Designing an antibody against a Gaiella occulta monooxygenase

Let's begin with a glutamate. It sits on a strand of our target, the antibiotic biosynthesis monooxygenase from Gaiella occulta, right beside an aspartate and close to two arginines. Next to this patch of mixed charge lies a more hydrophobic surface, built largely from helices.

Here is the target: MQALEMARFRVAPERVTEMREKRKVALEALRGEFPGLVSEQLVRLDERTWMDLIVWDTRETADTAAERAPQIPEAAAYFGALDEVVAMEHGEVVHSG

And here is our starting antibody Fv: VH: EVQLVQSGAEVKKPGASVKVSCKASGYTFTNYDMYWVRQAPGQGLEWIGEIDPAKGIANFNEKFKSRATLTVDTSTSTAYLELSSLRSEDTAVYYCARSSELPYWGQGTLVTVSS VL: DIQMTQSPSSLSASVGDRVTITCKASQNIYFFLAWFQQKPGKAPKGLIRSGSELQSGVPSRFSGSGSGTDFTLTISSLQPEDFATYYCQQSLELPLTFGQGTKVEIK

The two are predicted to dock like this:
Amino acid sequence: MQALEMARFRVAPERVTEMREKRKVALEALRGEFPGLVSEQLVRLDERTWMDLIVWDTRETADTAAERAPQIPEAAAYFGALDEVVAMEHGEVVHSG
Amino acid sequence: EVQLVQSGAEVKKPGASVKVSCKASGYTFTNYDMYWVRQAPGQGLEWIGEIDPAKGIANFNEKFKSRATLTVDTSTSTAYLELSSLRSEDTAVYYCARSSELPYWGQGTLVTVSS
Amino acid sequence: DIQMTQSPSSLSASVGDRVTITCKASQNIYFFLAWFQQKPGKAPKGLIRSGSELQSGVPSRFSGSGSGTDFTLTISSLQPEDFATYYCQQSLELPLTFGQGTKVEIK
């Protein structure tokens, strides 16, 4: 079963360009480290609230990535570009259209 | 330069209320939450709550929820903490801080509650 | 609520010593941890965000490490101006919570 990672975060509008550049670099590093990264979407919920939606091939891959991401410099740099993490959750993907 | 300037020290009697102001400058006021922290004499830091200045929505530490009110005036870029039903244990320095993993802090406001 | 436990509660060290302060979270906070310095009569000052990112203007003798539940603040060569109380704070979830503080005294 695929797993969905849902991270809701805030970033001030003036920092959005930095955030998006660092996110791009972080995703390249994560794909290299974790072949099980299936897809990613970045969603804007309001002027400063965003959601990262990452599909992993299994929940085990998602858990391993969450445990190891803090030690990956590019991922740490991306998280350092965020003002605040509001929530971080995982779910099971039961249907895709 | 980001600055948070708080109102002056207050002396209150038990049962009264206090309202502390925090005027922000050097950034877009509505782009960051404002949170409030207090520090009793010789004690550590205690988070009271935060407010989203664009939406006016506040979140509170449950300890303070029944007595604390957080508001903003976006036209003056000023945040307010009001704490009611004051007790002697509310004697503390009250700080505002711009919410982030590494917030900018106001200078603090001493509130003394004594009979 | 996420509890943050610092150790030691206080320490004495000489100028030039390496000082290490630890902070333990009651649950996984990934790297959503900040370190603050507070001198007597002053507001706290941010030192490190995201577990290891130095704030601009903070001397390079300060460093942070760790992730998950165990975090460390290190001062590589203690200076007279580093006499202060240090706090960690988690920023993963509300209510935001602080460690109880570590007072660093210089002999």
């Amino acid at each position: 079963m695929q797993a969905l990672e849902m991270a809701r975060f805030r970033v001030a509008p003036e920092r959005v360009t930095e955030m998006r550049e660092k996110r791009k670099v972080a995703l390249e590093a994560l794909r290299g480290e974790f072949p099980g990264l299936v897809s990613e979407q970045l969603v804007r919920l309001d002027e400063r609230t965003w959601m990262d939606l990452i599909v992993w091939d299994t929940r085990e891959t998602a858990d391993t990535a969450a445990e190891r991401a803090p030690q990956i410099p590019e991922a740490a740099a991306y998280f350092g570009a965020l003002d605040e993490v509001v929530a971080m959750e995982h779910g099971e993907v039961v249907h895709s259209g | 330069e980001v600055q948070l300037v708080q109102s002056g020290a207050e002396v209150k009697k038990p049962g009264a209320s206090v309202k502390v102001s925090c005027k922000a400058s050097g950034y877009t006021f509505t782009n960051y939450d404002m949170y409030w922290v207090r520090q009793a004499p010789g004690q550590g830091l205690e988070w009271i709550g935060e407010i989203d200045p664009a939406k006016g929505i506040a979140n509170f530490n449950e300890k303070f929820k029944s007595r604390a009110t957080l508001t903003v005036d976006t036209s003056t870029s000023t945040a307010y903490l009001e704490l009611s039903s004051l007790r002697s244990e509310d004697t503390a320095v009250y700080y505002c801080a711009r919410s982030s993993e590494l917030p900018y802090w106001g200078q603090g406001t001493l509130v003394t509650v004594s009979s | 609520d996420i509890q943050m436990t610092q150790s030691p509660s206080s320490l004495s060290a000489s100028v030039g010593d390496r000082v290490t302060i630890t902070c333990k979270a009651s649950q996984n906070i990934y790297f959503f941890l900040a370190w603050f310095q507070q001198k007597p009569g002053k507001a706290p000052k941010g030192l490190i965000r995201s577990g290891s990112e130095l704030q601009s203007g903070v001397p390079s003798r300060f460093s942070g490490s760790g992730s998950g539940t165990d975090f460390t603040l290190t001062i590589s060569s203690l200076q007279p101006e580093d006499f202060a109380t240090y706090y960690c704070q988690q920023s993963l979830e509300l209510p935001l919570t602080f460690g109880q503080g570590t007072k660093v005294e210089i002999k």

Every structure and every verdict on binding here is a computed prediction, with no experiment behind it. Numbering runs sequentially along each chain. Antibody residues carry HC or LC, for heavy or light chain, and unlabelled residues belong to the target.

Our glutamate is E84. At the start, the heavy chain faces it and the charged residues around it, while three light-chain aromatics rest on A66, P70, F79, V85 and M88. Each variant is made from the best design so far, the parent sequence, and compared with it.

1. Under HC D33N and LC E53N together, the interface is predicted to become much stronger. In CDR-H1, HC D33 forms salt bridges with R10 and R48, but also puts a negative charge beside E84. Asparagine gives up the bridges and hydrogen-bonds to both R48 and E84. In CDR-L2, LC E53 only grazes G80, and its replacement lightly touches A76, A77 and G80. Relief of repulsion plausibly helps, though we can't divide the credit here. Both mutations enter the parent sequence.

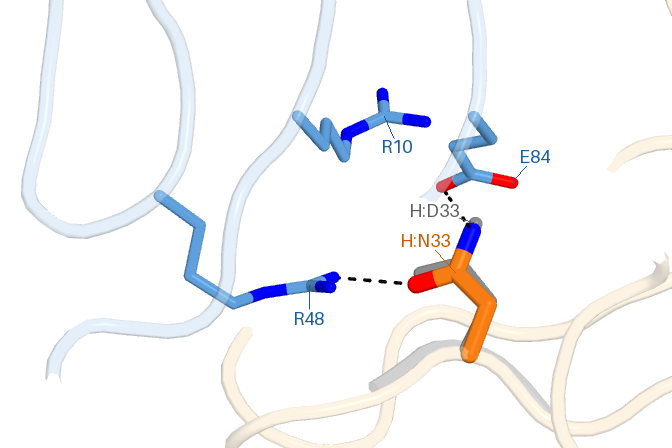
HC D33N beside target R10, R48 and E84, with the old side chain in gray, the new one in orange and target residues in blue. In every panel, a dashed line is a polar contact in that particular model; the description keeps to bonds found in a majority of the models.

2. Note that LC Y30R weakens predicted affinity. This CDR-L1 tyrosine lies against A66 and M88, whereas arginine merely brushes them, along with E5 and H90. A new hydrogen bond from HC S99 to E84 doesn't compensate. A flat ring probably covers this nonpolar spot better than a flexible, charged chain, and we keep the tyrosine.

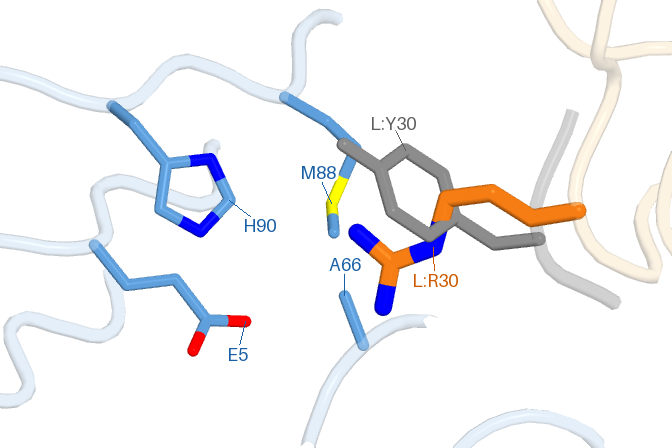
LC Y30R with target E5, A66, M88 and H90.

3. Predicted affinity for the variant with HC N33M and LC S50D goes down sharply. In the parent sequence, HC N33 bonds to R48 and E84, and LC S50, in CDR-L2, bonds to the F79 backbone. The variant has no reliable modelled pose, so we have no new contacts to read. Either lost polar group could be responsible, and neither mutation stays.

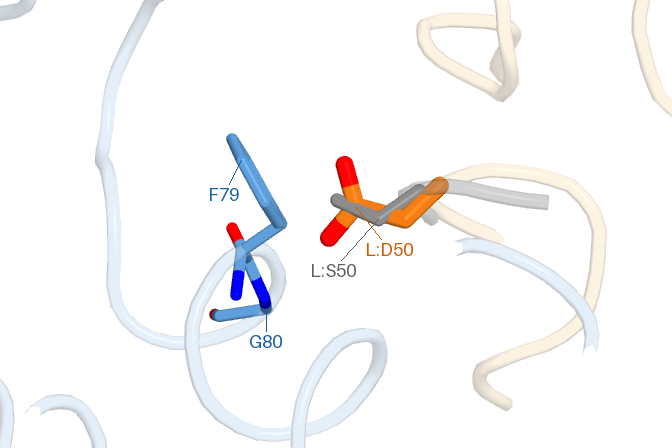
LC S50D with target F79 and G80.

4. The computed verdict on HC N33S with HC S99L is greatly reduced binding. Serine at HC 33 bonds to R10 and R48 but misses E84. In CDR-H3, HC S99 just touches D83, and leucine makes only glancing contact with D83 and E84. A greasy side chain beside two carboxylates may be costly, as may the lost bond to E84. We drop both.

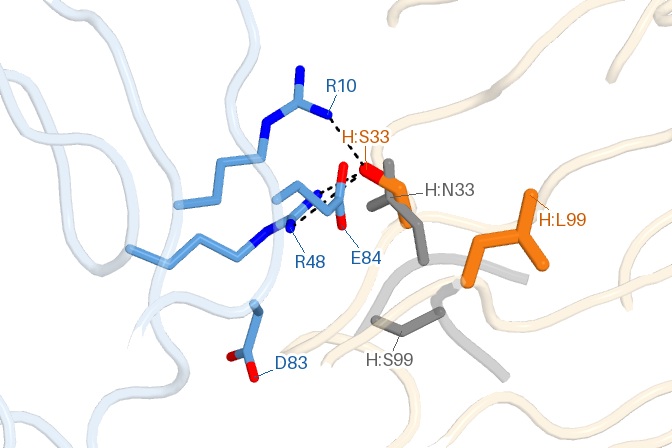
HC N33S and HC S99L with target R10, R48, D83 and E84.

5. Under HC N33G alone, the modelled interface becomes much weaker. The bonds to R48 and E84 give way to a faint touch on R48, and although HC E50 gains a salt bridge with R10, it isn't enough. So removing the charge at this position seems insufficient, and a side chain that can bond appears to matter too. Asparagine stays.

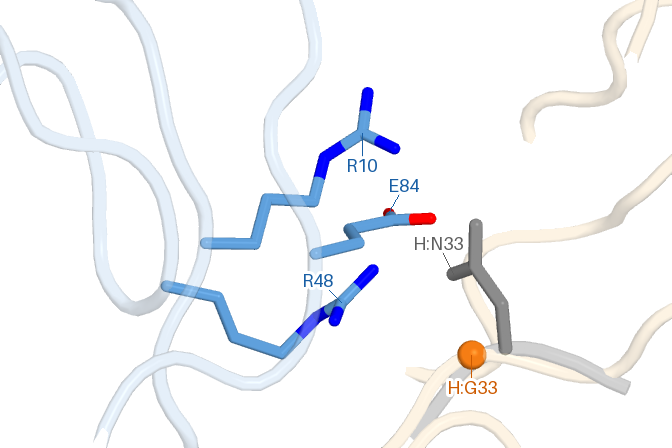
HC N33G with target R10, R48 and E84.

6. Now take HC E101S, which improves predicted affinity. This CDR-H3 glutamate has no consistent partner. Serine hydrogen-bonds to R15 and makes a backbone hydrogen bond with D83. Meanwhile HC S99 gains a bond to E84, and LC R49 no longer sits close to the like charge of R15. Shedding an idle acid near D83 and E84 probably lets the loop settle in. HC S101 joins the parent sequence.

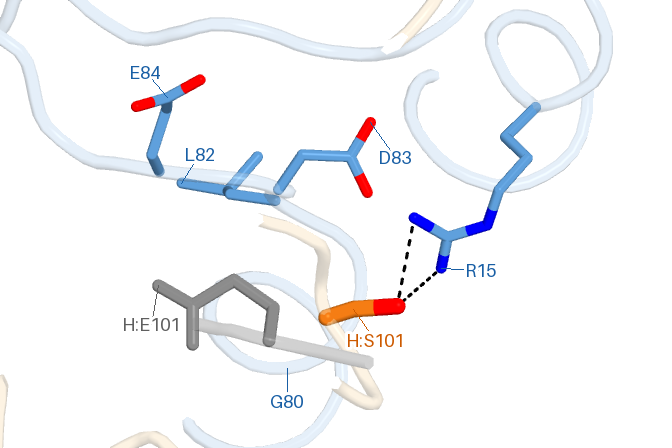
HC E101S with target R15, G80, L82, D83 and E84.

7. Predicted affinity for the HC D52M variant falls steeply. The aspartate, in CDR-H2, forms a salt bridge with R48, and with methionine there the complex cannot be placed with confidence. I infer that this charge pair helps anchor the antibody, so not every acid is expendable. We keep it.

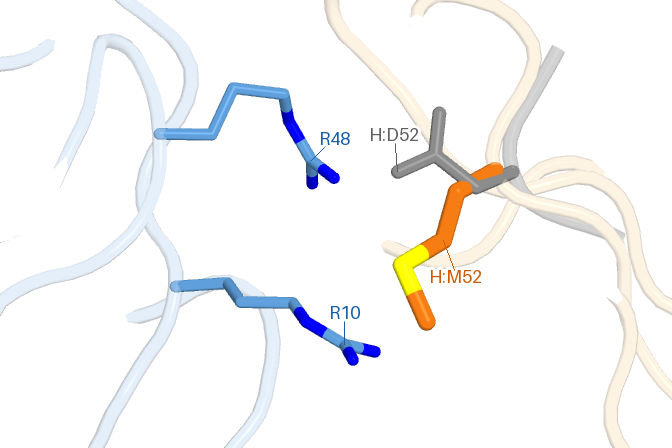
HC D52M with target R10 and R48.

8. The verdict on HC N33D, a return to the starting residue, is reduced binding in the prediction. In the current parent sequence, the asparagine bonds to R48. Aspartate restores the salt bridges with R10 and R48, and with them the like charge beside E84. HC S101 gains a bond to D83, while HC Y32 loses its packing on E14. This isolates half of our first variant: the neutral amide is preferred, probably because repulsion outweighs the bridges. We stay with it.

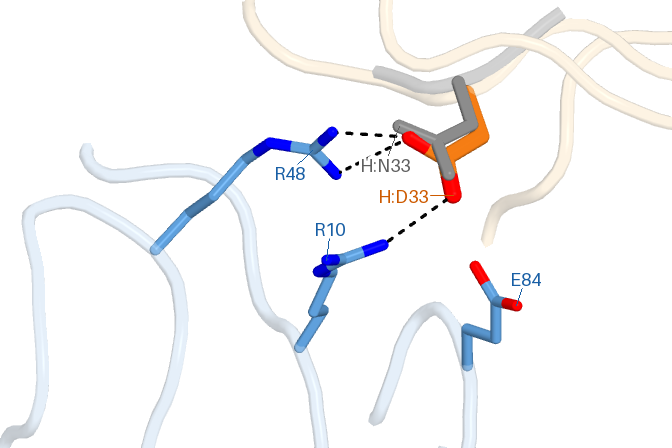
HC N33D with target R10, R48 and E84.

9. Under HC S100Y, we expect a weaker interface. The serine hardly reaches D83, while tyrosine packs against R15 and D83 and hydrogen-bonds to R15. But look at its CDR-H3 neighbours: HC S99 loses its bond to E84, and HC S101 loses its bonds to R15 and D83. The ring seems to disrupt more than it adds, so serine remains.

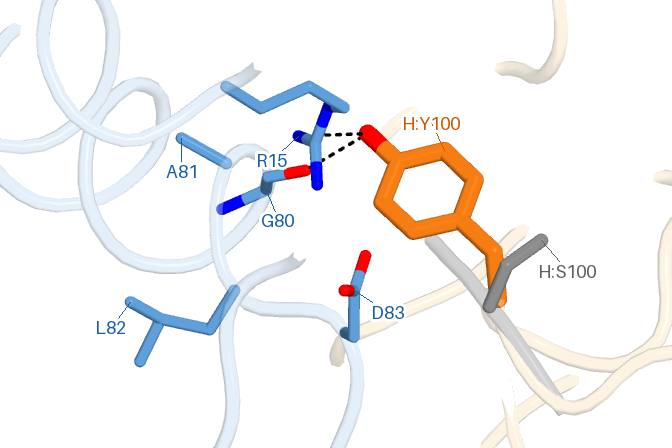
HC S100Y with target R15, G80, A81, L82 and D83.

10. Next door, HC S99D weakens computed affinity. A hydroxyl bonded to E84 becomes a carboxylate close to both D83 and E84. HC S101 again loses its bonds, and HC Y32 its packing on E14. Repulsion is the likely cause; like leucine earlier, aspartate cannot donate the serine's hydrogen bond. The parent sequence stands.

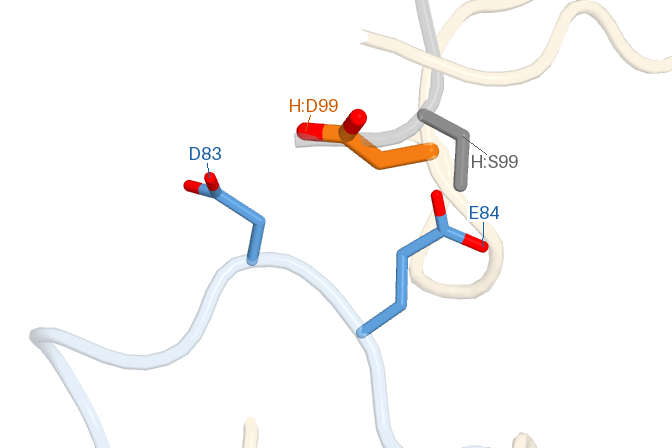
HC S99D with target D83 and E84.

11. Predicted affinity for the LC N53W variant goes far down. Asparagine here now bonds to the A76 backbone. Tryptophan trades that bond for packing on A76, A77 and G80, and HC Y32 loses its packing on E14. This stretch of helix may favor a compact polar partner, though the contacts don't fully explain so large a loss. We leave the mutation behind.

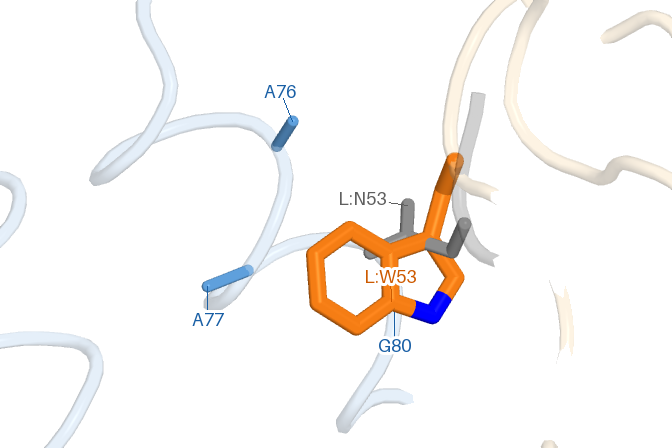
LC N53W with target A76, A77 and G80.

12. For LC F31L with LC F32L, the modelled verdict is much reduced binding. In CDR-L1, leucine at LC 31 still meets P70 and F79, as phenylalanine does, but at LC 32 it keeps V85 and loses M88. LC Y30 slips off A66, and HC S101 loses its bonds. Smaller side chains presumably fill this surface less well, though we can't blame either alone. Neither is kept.

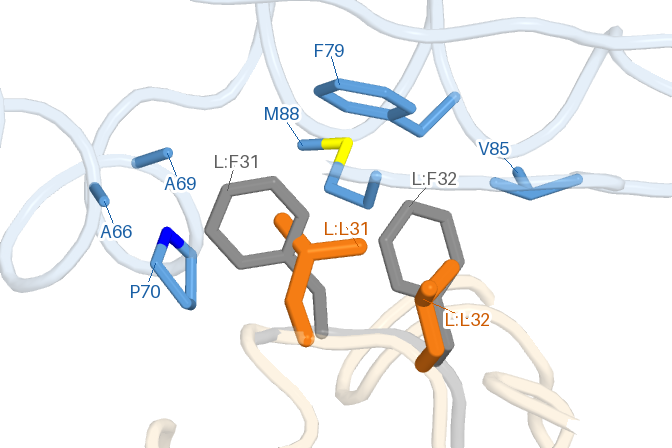
LC F31L and LC F32L with target A66, A69, P70, F79, V85 and M88.

13. Under LC F31Y and LC N53W, the predicted interface becomes far weaker. Tyrosine packs on P70 and F79 just as phenylalanine does, and tryptophan again swaps the A76 backbone bond for packing. LC R49 gains contact with G80, but the HC S101 bonds disappear. Since LC N53W is very costly by itself, we learn little about the tyrosine, and we discard the pair.

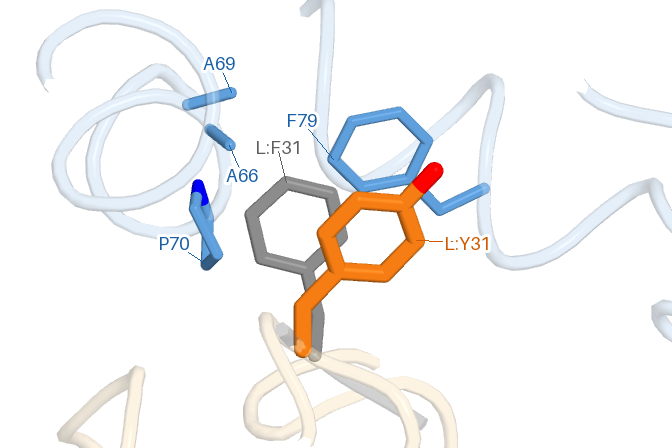
LC F31Y with target A66, A69, P70 and F79.

14. Combining HC Y32D with HC S101V greatly weakens predicted affinity. In the parent sequence, the CDR-H1 tyrosine rests on A12, E14 and D83 and bonds to E14, while the serine engages R15 and D83. No trustworthy pose emerges for the variant. An acid facing two acids could explain that, and so could the missing serine hydroxyl. Both original residues stay.

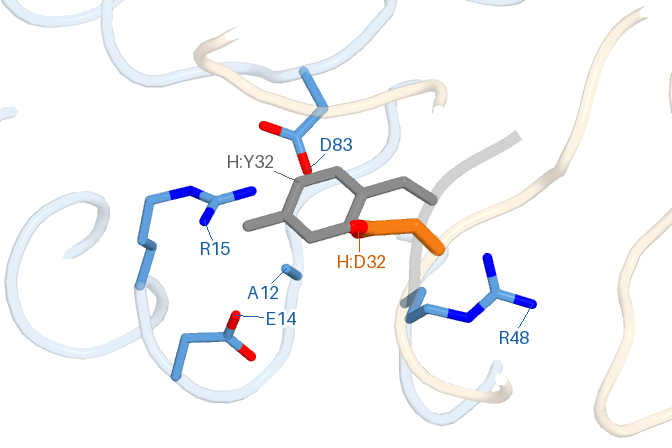
HC Y32D with target A12, E14, R15, R48 and D83.

15. Predicted affinity for the LC F31W variant goes up. Phenylalanine covers P70 and F79; tryptophan keeps both and extends to A66 and M88. HC S101 also gains a hydrogen bond to D83. The larger ring system probably fills more of this hydrophobic surface, and we carry it forward.

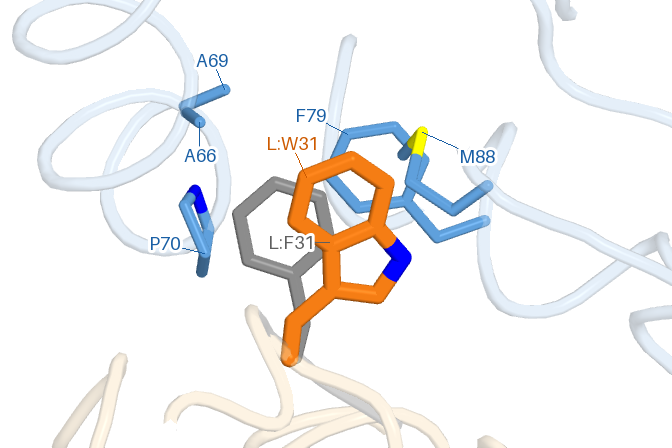
LC F31W with target A66, A69, P70, F79 and M88.

That gives us our best design, with HC D33N, HC E101S, LC F31W and LC E53N. Its interface is confidently modelled, and its predicted binding is far better than at the start.

Here is its sequence: VH: EVQLVQSGAEVKKPGASVKVSCKASGYTFTNYNMYWVRQAPGQGLEWIGEIDPAKGIANFNEKFKSRATLTVDTSTSTAYLELSSLRSEDTAVYYCARSSSLPYWGQGTLVTVSS VL: DIQMTQSPSSLSASVGDRVTITCKASQNIYWFLAWFQQKPGKAPKGLIRSGSNLQSGVPSRFSGSGSGTDFTLTISSLQPEDFATYYCQQSLELPLTFGQGTKVEIK

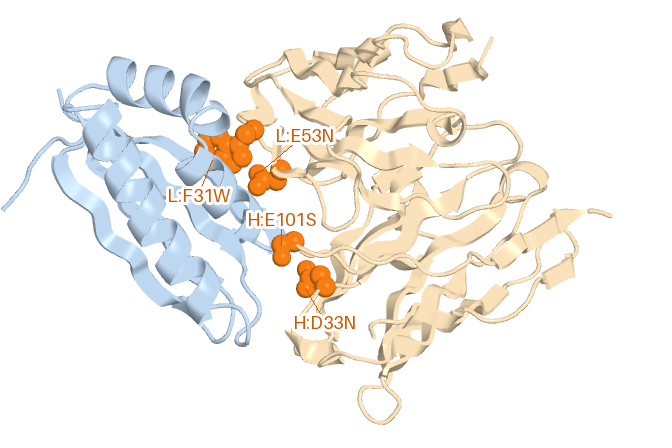
The final complex, with the target in pale blue, the antibody in pale orange and side chains that differ from the start as orange spheres.

So what does this target want? Around D83 and E84, the predictions favor compact, neutral hydrogen-bonding side chains: asparagine at HC 33 and serines at HC 99 to 101. They favor an acid at HC 52, paired with R48. The final model also has HC Y32 on E14 and HC K55 bridging to D46, though neither is tested alone.

On the hydrophobic surface, they favor aromatics at LC 30 to 32, with tryptophan at LC 31 spanning A66, P70, F79 and M88. Alongside, small polar residues at LC 50 and LC 53 bond to the target's backbone. What they disfavor is acid near D83 and E84, even when it brings salt bridges, a shift away from aromatics in CDR-L1, and bulky rings at HC 100 or LC 53, where new packing comes at the price of existing hydrogen bonds.